Student: The target is a DUF7668 domain-containing protein from Gammaproteobacteria: METNSVIKNREAELPIPSKWRSTIAKIVDALVAKDYVLRSVVPNSELRSPDVASQMRSYIEDYGEKLISLSEKCWDSSVYIWQGKDWLALVDLSTDKEEVSDLVMQLSISELEADFKFTVEMVYVP

The starting nanobody is: QVQLQESGGGLVQAGGSLRLSCAASGSVSGMDLLTWYRQAPGKQREWVATMNRDGRIKYASSVEGRFTLSRDNAKNTVYLQMNSLKPEDTAVYYCNLLQGLTFYWGQGTQVTVSS

This is the structural model for those sequences.
């Protein structure tokens, strides 16, 4: 499967495209640093709304393990899918005790002119 | 494929209570993640509470202790019991359901809390 192409197919659950991975990793690294409001500038990324910061903090800090930067196994388990107007990405997060934890970050991705906009929707445990 | 219908909104005085319902119908195979959001006019959407498939619940700090989620699996319905209501709780309340990789939204129910 080609991870560099971004596919608009409502029926296809696919691995996160390579072109999104740098931005997604930067968002996760902000969360690792407990920057839940994303005060660190991550290009073309934002929270859906200000309350997302406290929502993510609640799930991440109550998990009982320390969030760390994404492992390669998280790229193998994470998926995206076209939703008709934008993409949904479900990114499995890594902790100090679990290479692939039960924590999931939900992103919406939409097209800008020649780039993508990343909107952080929530973190949850399924 | 799945339809969500919120109900139970209305007008209530501060300090009062309301119980909202989110009923899922259609091809319901399970409720993997159910979230209540609210949105007041001119404001951004606000997360209220989330229940996962195992029944674990988290609440926004603004509602914790006053709102309670519960689920009736036989009816595919989640309830939001809202006690000690405040004027700042006035909003349209929406439920959102994750099933598989698809998120479904209800149309919302209006809650108005008068002072």
């Amino acid at each position: 499967m080609e991870t560099n192409s971004v596919i608009k197919n409502r029926e296809a659950e696919l691995p996160i495209p390579s072109k999104w991975r740098s931005t997604i990793a930067k968002i996760v690294d902000a969360l690792v640093a407990k920057d839940y409001v994303l005060r660190s500038v991550v290009p073309n990324s934002e929270l859906r709304s200000p309350d997302v910061a406290s929502q993510m903090r609640s799930y991440i800090e109550d998990y009982g393990e320390k969030l760390i930067s994404l492992s390669e196994k998280c790229w193998d388990s994470s998926v995206y899918i076209w939703q008709g107007k934008d993409w949904l990405a479900l990114v499995d997060l890594s902790t100090d005790k679990e290479e692939v934890s039960d924590l999931v970050m939900q992103l919406s991705i939409s097209e800008l002119e020649a780039d993508f906009k990343f909107t952080v929707e929530m973190v949850y445990v399924p | 494929q799945v339809q969500l219908q919120e109900s139970g909104g209305g007008l209530v005085q501060a300090g009062g209570s309301l119980r909202l319902s989110c009923a899922a119908s259609g091809s319901v195979s399970g409720m993997d993640l159910l979230t209540w959001y609210r949105q007041a006019p001119g404001k951004q959407r606000e997360w209220v509470a989330t229940m996962n498939r195992d029944g674990r619940i988290k609440y926004a700090s603004s509602v914790e202790g006053r709102f309670t989620l519960s689920r009736d699996n036989a009816k595919n319905t989640v309830y939001l019991q809202m006690n000690s209501l405040k004027p700042e709780d006035t909003a349209v309340y929406y439920c959102n359901l994750l099933q598989g990789l698809t998120f479904y939204w209800g149309q919302g129910t209006q809650v108005t809390v008068s002072s």

Tutor: Every structure and effect on binding described here comes from a prediction, not a laboratory measurement.

Student: With residues numbered sequentially along each chain, does F103W in the binder's CDR3 make the association less stable?

Tutor: Yes, it is predicted to be less stable, so F103 stays. Both rings rest against the target's L88 and Q106. Tryptophan adds bulk without finding new partners, but the contacts alone don't explain the loss.

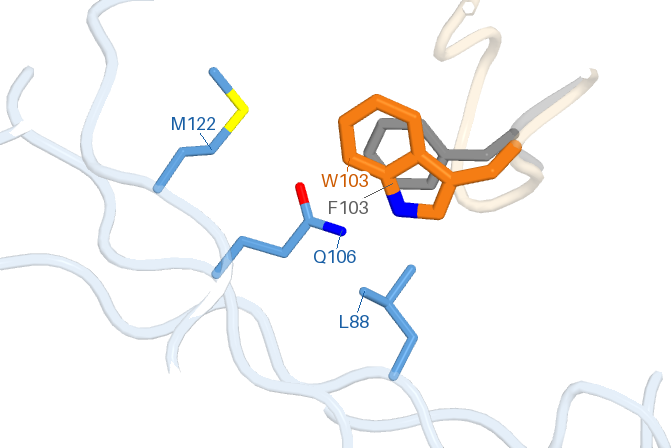
F103W, with the old side chain in gray, the new one in orange, and target residues L88, Q106 and M122 in blue. Here and below, any dashes link polar atoms that lie close in one sampled model; only those that persist from model to model count as bonds in the text.

Student: What's the binding verdict on L33M in CDR1 with N52Y in CDR2?

Tutor: Unfavorable: much weaker predicted binding. L33 lies against the target's M122 and Y124, while N52 hydrogen-bonds to the target backbone at V125 and touches P126. The mutant has no reliable placement on the target, and either replacement could be responsible.

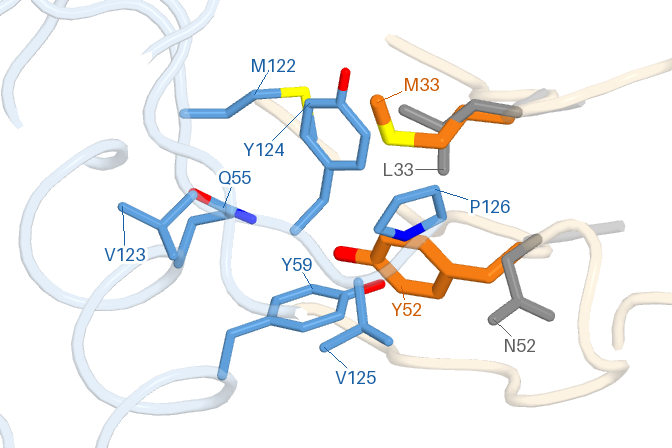
L33M and N52Y, laid onto the earlier pose, with target residues including M122, Y124, V125 and P126.

Student: Could L33N with R53S weaken the interaction?

Tutor: Yes, it is expected to weaken it greatly, leaving no dependable binding arrangement. R53, in CDR2, has no lasting target contact. Polar asparagine may suit the target's M122 and Y124 less well than leucine does, but this pair doesn't separate the effects.

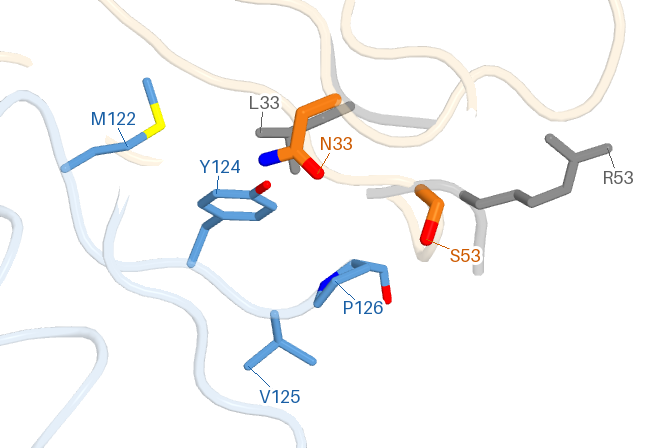
L33N and R53S with target residues M122, Y124, V125 and P126.

Student: Does L33M with L98I make the association less stable?

Tutor: Yes, far less stable in the model, which cannot place this mutant with confidence. L33 and CDR3's L98 both lean on the target's Y124. The replacements remain hydrophobic, so shape probably matters here, though neither can be blamed individually.

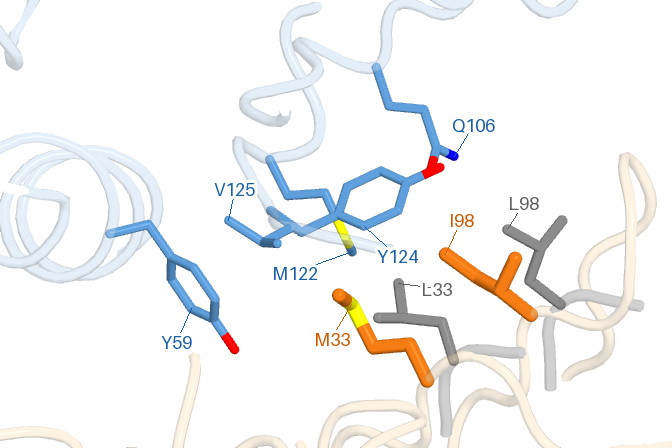
L33M and L98I with target residues including Q106, M122 and Y124.

Student: What's the verdict on K58W in CDR2?

Tutor: Unfavorable: computed binding is much weaker. The binder's K58 lies along the target helix at S58, Y59 and D62, forming a salt bridge with D62. Tryptophan trades a flexible, positive side chain for a bulky neutral one, which may be why no convincing pose emerges.

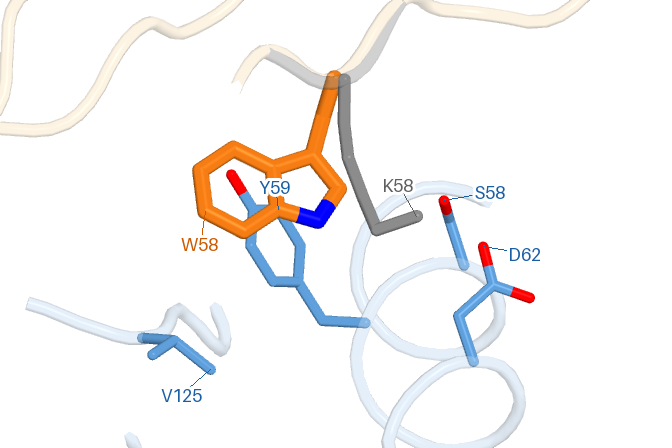
K58W, laid onto the earlier pose, with target residues S58, Y59, D62 and V125.

Student: Could R53S alone weaken the interaction?

Tutor: Yes, the prediction is weaker binding. Arginine has no regular partner and serine only grazes the target's P126, so the contacts offer little explanation. The loss is smaller than with L33N included, suggesting that L33N does harm of its own.

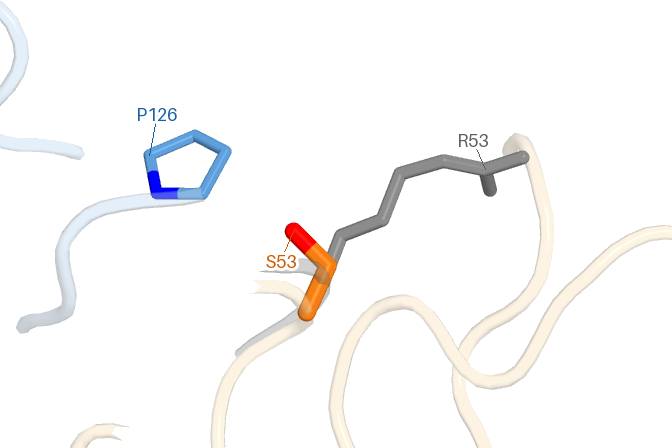
R53S with target residue P126.

Student: Does N52L make the association less stable?

Tutor: Yes, modelled stability falls sharply, and the binder's position becomes uncertain. Leucine is close to asparagine in size, but its side chain cannot hydrogen-bond to the target backbone at V125. That suggests the polar amide matters.

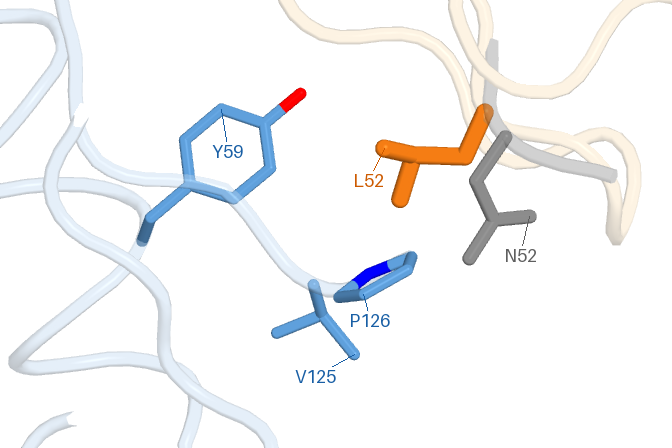
N52L with target residues Y59, V125 and P126.

Student: And the verdict on N52I?

Tutor: Unfavorable: far weaker predicted binding, with no settled pose. Isoleucine also lacks the amide, so this fits the idea that hydrophobic contact near the target's V125 and P126 cannot replace a hydrogen bond. The starting sequence remains the best design so far.

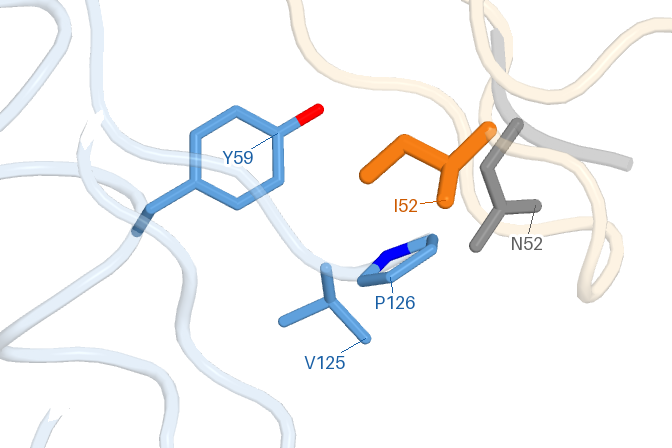
N52I, laid onto the earlier pose, with target residues Y59, V125 and P126.

Student: Could D54T in CDR2 with T102R in CDR3 weaken the interaction?

Tutor: Unlikely; the pair is predicted to strengthen it, and this becomes the best design so far. T102 has no consistent partner, whereas R102 rests against the target's loop residue R10 and hydrogen-bonds to its backbone. Position 54 makes no lasting contact either way. Arginine's reach is a plausible explanation, but D54T may contribute, and both carry forward.

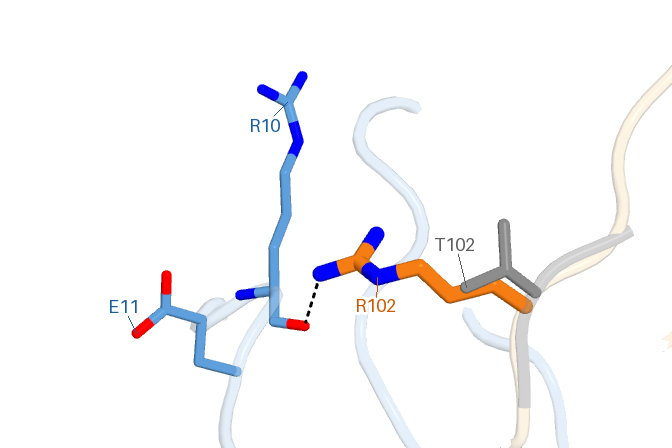
T102R with target residues R10 and E11.

Student: Does adding L101D in CDR3 make the association less stable?

Tutor: Yes, it is computed to be much less stable. In the best design so far, L101 nestles against the target's E13 and V79. Aspartate would remove hydrophobic surface and bring a negative charge near E13. That is an inference, since the mutant cannot be placed reliably.

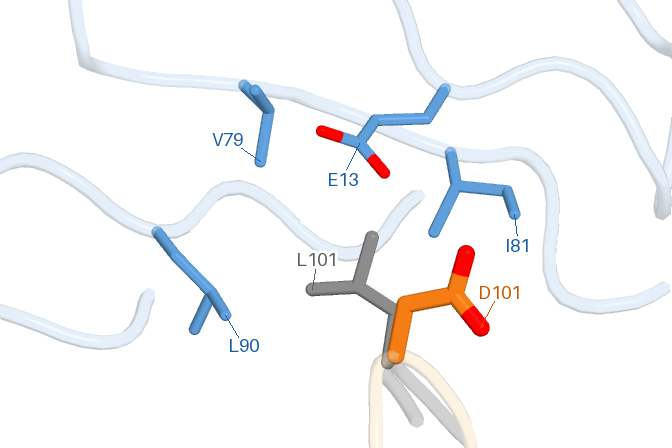
L101D, laid onto the earlier pose, with target residues E13, V79, I81 and L90.

Student: What's the binding verdict on L33V with T54Y?

Tutor: Unfavorable: binding is expected to be far weaker, and no trustworthy pose appears. Valine may be too short to cover the target's M122 and Y124 as leucine does. T54 has no persistent contact, but a large tyrosine there could also interfere. Neither replacement is kept.

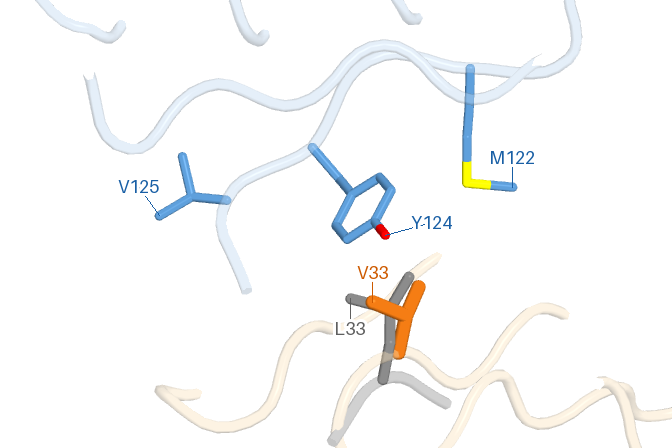
L33V with target residues M122, Y124 and V125.

Student: Could R56A in CDR2 weaken the interaction?

Tutor: Unlikely; the model has it binding more strongly, making this the best design so far. R56 only brushes the target's D62, and alanine makes no sustained contact, but other contacts shift.

The binder's framework residue R45 gains a salt bridge with the target's D51 and is no longer close to the target's positive R48. It gives up a backbone hydrogen bond with S49 and a salt bridge with E121. The binder's N52 gains a hydrogen bond to the target backbone at P126, while R102 comes near the like charge of the target's R10. The benefit may therefore be indirect, the net result of these trades.

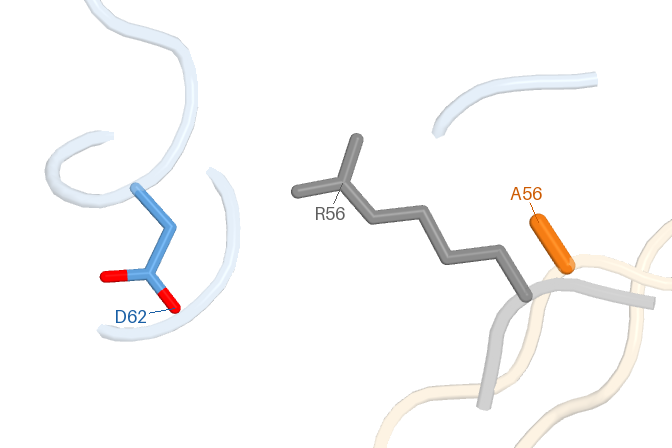
R56A with target residue D62.

Student: Does N52W with F103K make the association less stable?

Tutor: Yes, far less stable by prediction, so both are dropped. The binder sits differently on the target. W52 touches the target's Y59, Y63 and V125, without asparagine's hydrogen bonds to the backbone. Position 103 leaves the target's L88 and Q106, and the lysine instead meets S58 and forms a salt bridge with D62. Attractive new contacts evidently need not make up for the arrangement they replace.

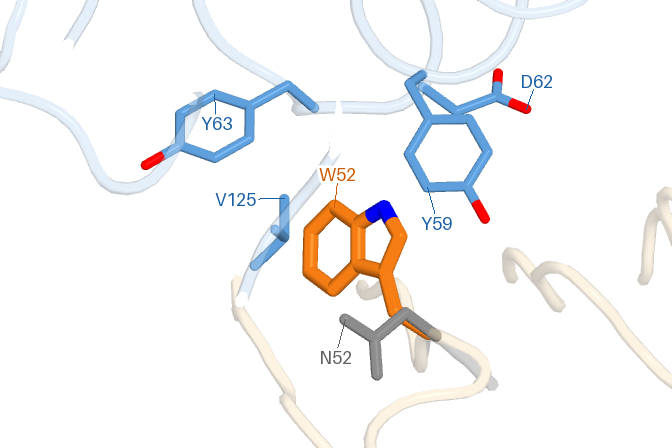
N52W, with the old binder laid onto the new pose, and target residues Y59, D62, Y63 and V125.

Student: What's the verdict on I57T in CDR2 with F103Y?

Tutor: Favorable: stronger predicted binding, so both join the best design so far. Where F103 lies against the target's L88 and Q106, Y103 lies against Q83 and hydrogen-bonds to D86. The close approach of like charges between the binder's R102 and the target's R10 also disappears.

Tyrosine's hydroxyl may supply a bond that neither phenylalanine nor tryptophan makes here. Position 57 has no regular target contact before or after, but I57T could still share the credit.

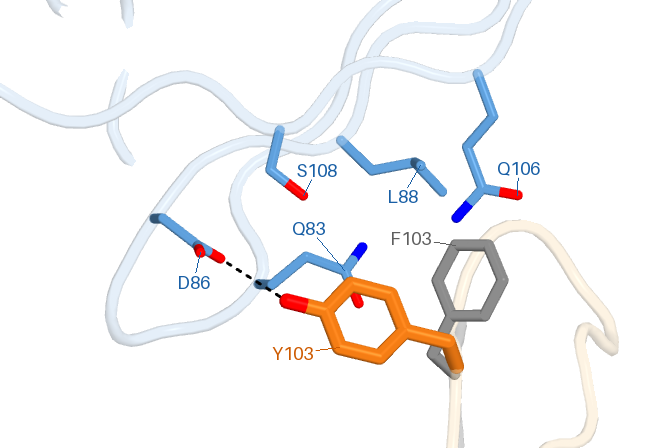
F103Y with target residues Q83, D86, L88, Q106 and S108.

Student: Could K58V with R102D weaken the interaction?

Tutor: Yes, it is predicted to weaken it severely, with no credible pose, so neither is kept. In the best design so far, K58 hydrogen-bonds to the target's S58 and pairs with D62, while R102 holds the target backbone at R10 and pairs with E11. Valine cannot make lysine's polar contacts, and aspartate could repel E11. Either or both may account for the loss.

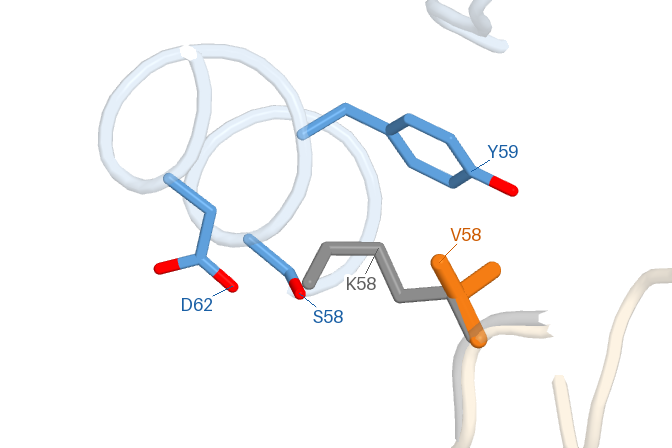
K58V, laid onto the earlier pose, with target residues S58, Y59 and D62.

Student: Which design is best overall?

Tutor: The one carrying D54T, R56A, I57T, T102R and F103Y. It is predicted to bind far better than the start, with a confidently modelled interface.

Its sequence is: QVQLQESGGGLVQAGGSLRLSCAASGSVSGMDLLTWYRQAPGKQREWVATMNRTGATKYASSVEGRFTLSRDNAKNTVYLQMNSLKPEDTAVYYCNLLQGLRYYWGQGTQVTVSS

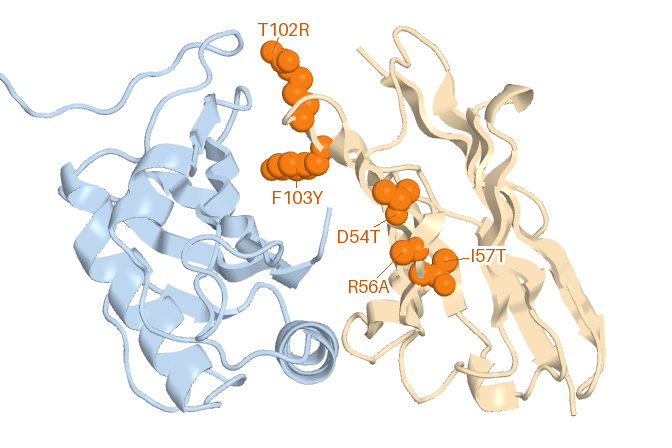
The final complex, with the target in pale blue, the binder in pale orange, and side chains that differ from the start as orange spheres.

Student: What does this target want from a binder?

Tutor: The predictions favor leucine at binder position 33, against the target's M122 and Y124, and asparagine at 52, bonding to the target backbone at V125 and P126. They favor long positive side chains at 58 and 102, with lysine reaching the target's D62 and arginine its R10 backbone and E11. Leucine suits 101, finally resting on the target's E13 and L90, and tyrosine suits 103, bonding to the target's D86. Alanine is preferred to arginine at 56, while R53 is worth keeping despite having no clear partner. The binder's framework residues Q44, R45 and W47 also hold the target helix from P50 to S58, though no mutant probes them.

The predictions argue against hydrophobic replacements at 52, tryptophan at 58 or 103, and aspartate at 101. They also disfavor replacing L33, valine at 58, aspartate at 102 and lysine at 103, although that evidence comes only from paired replacements.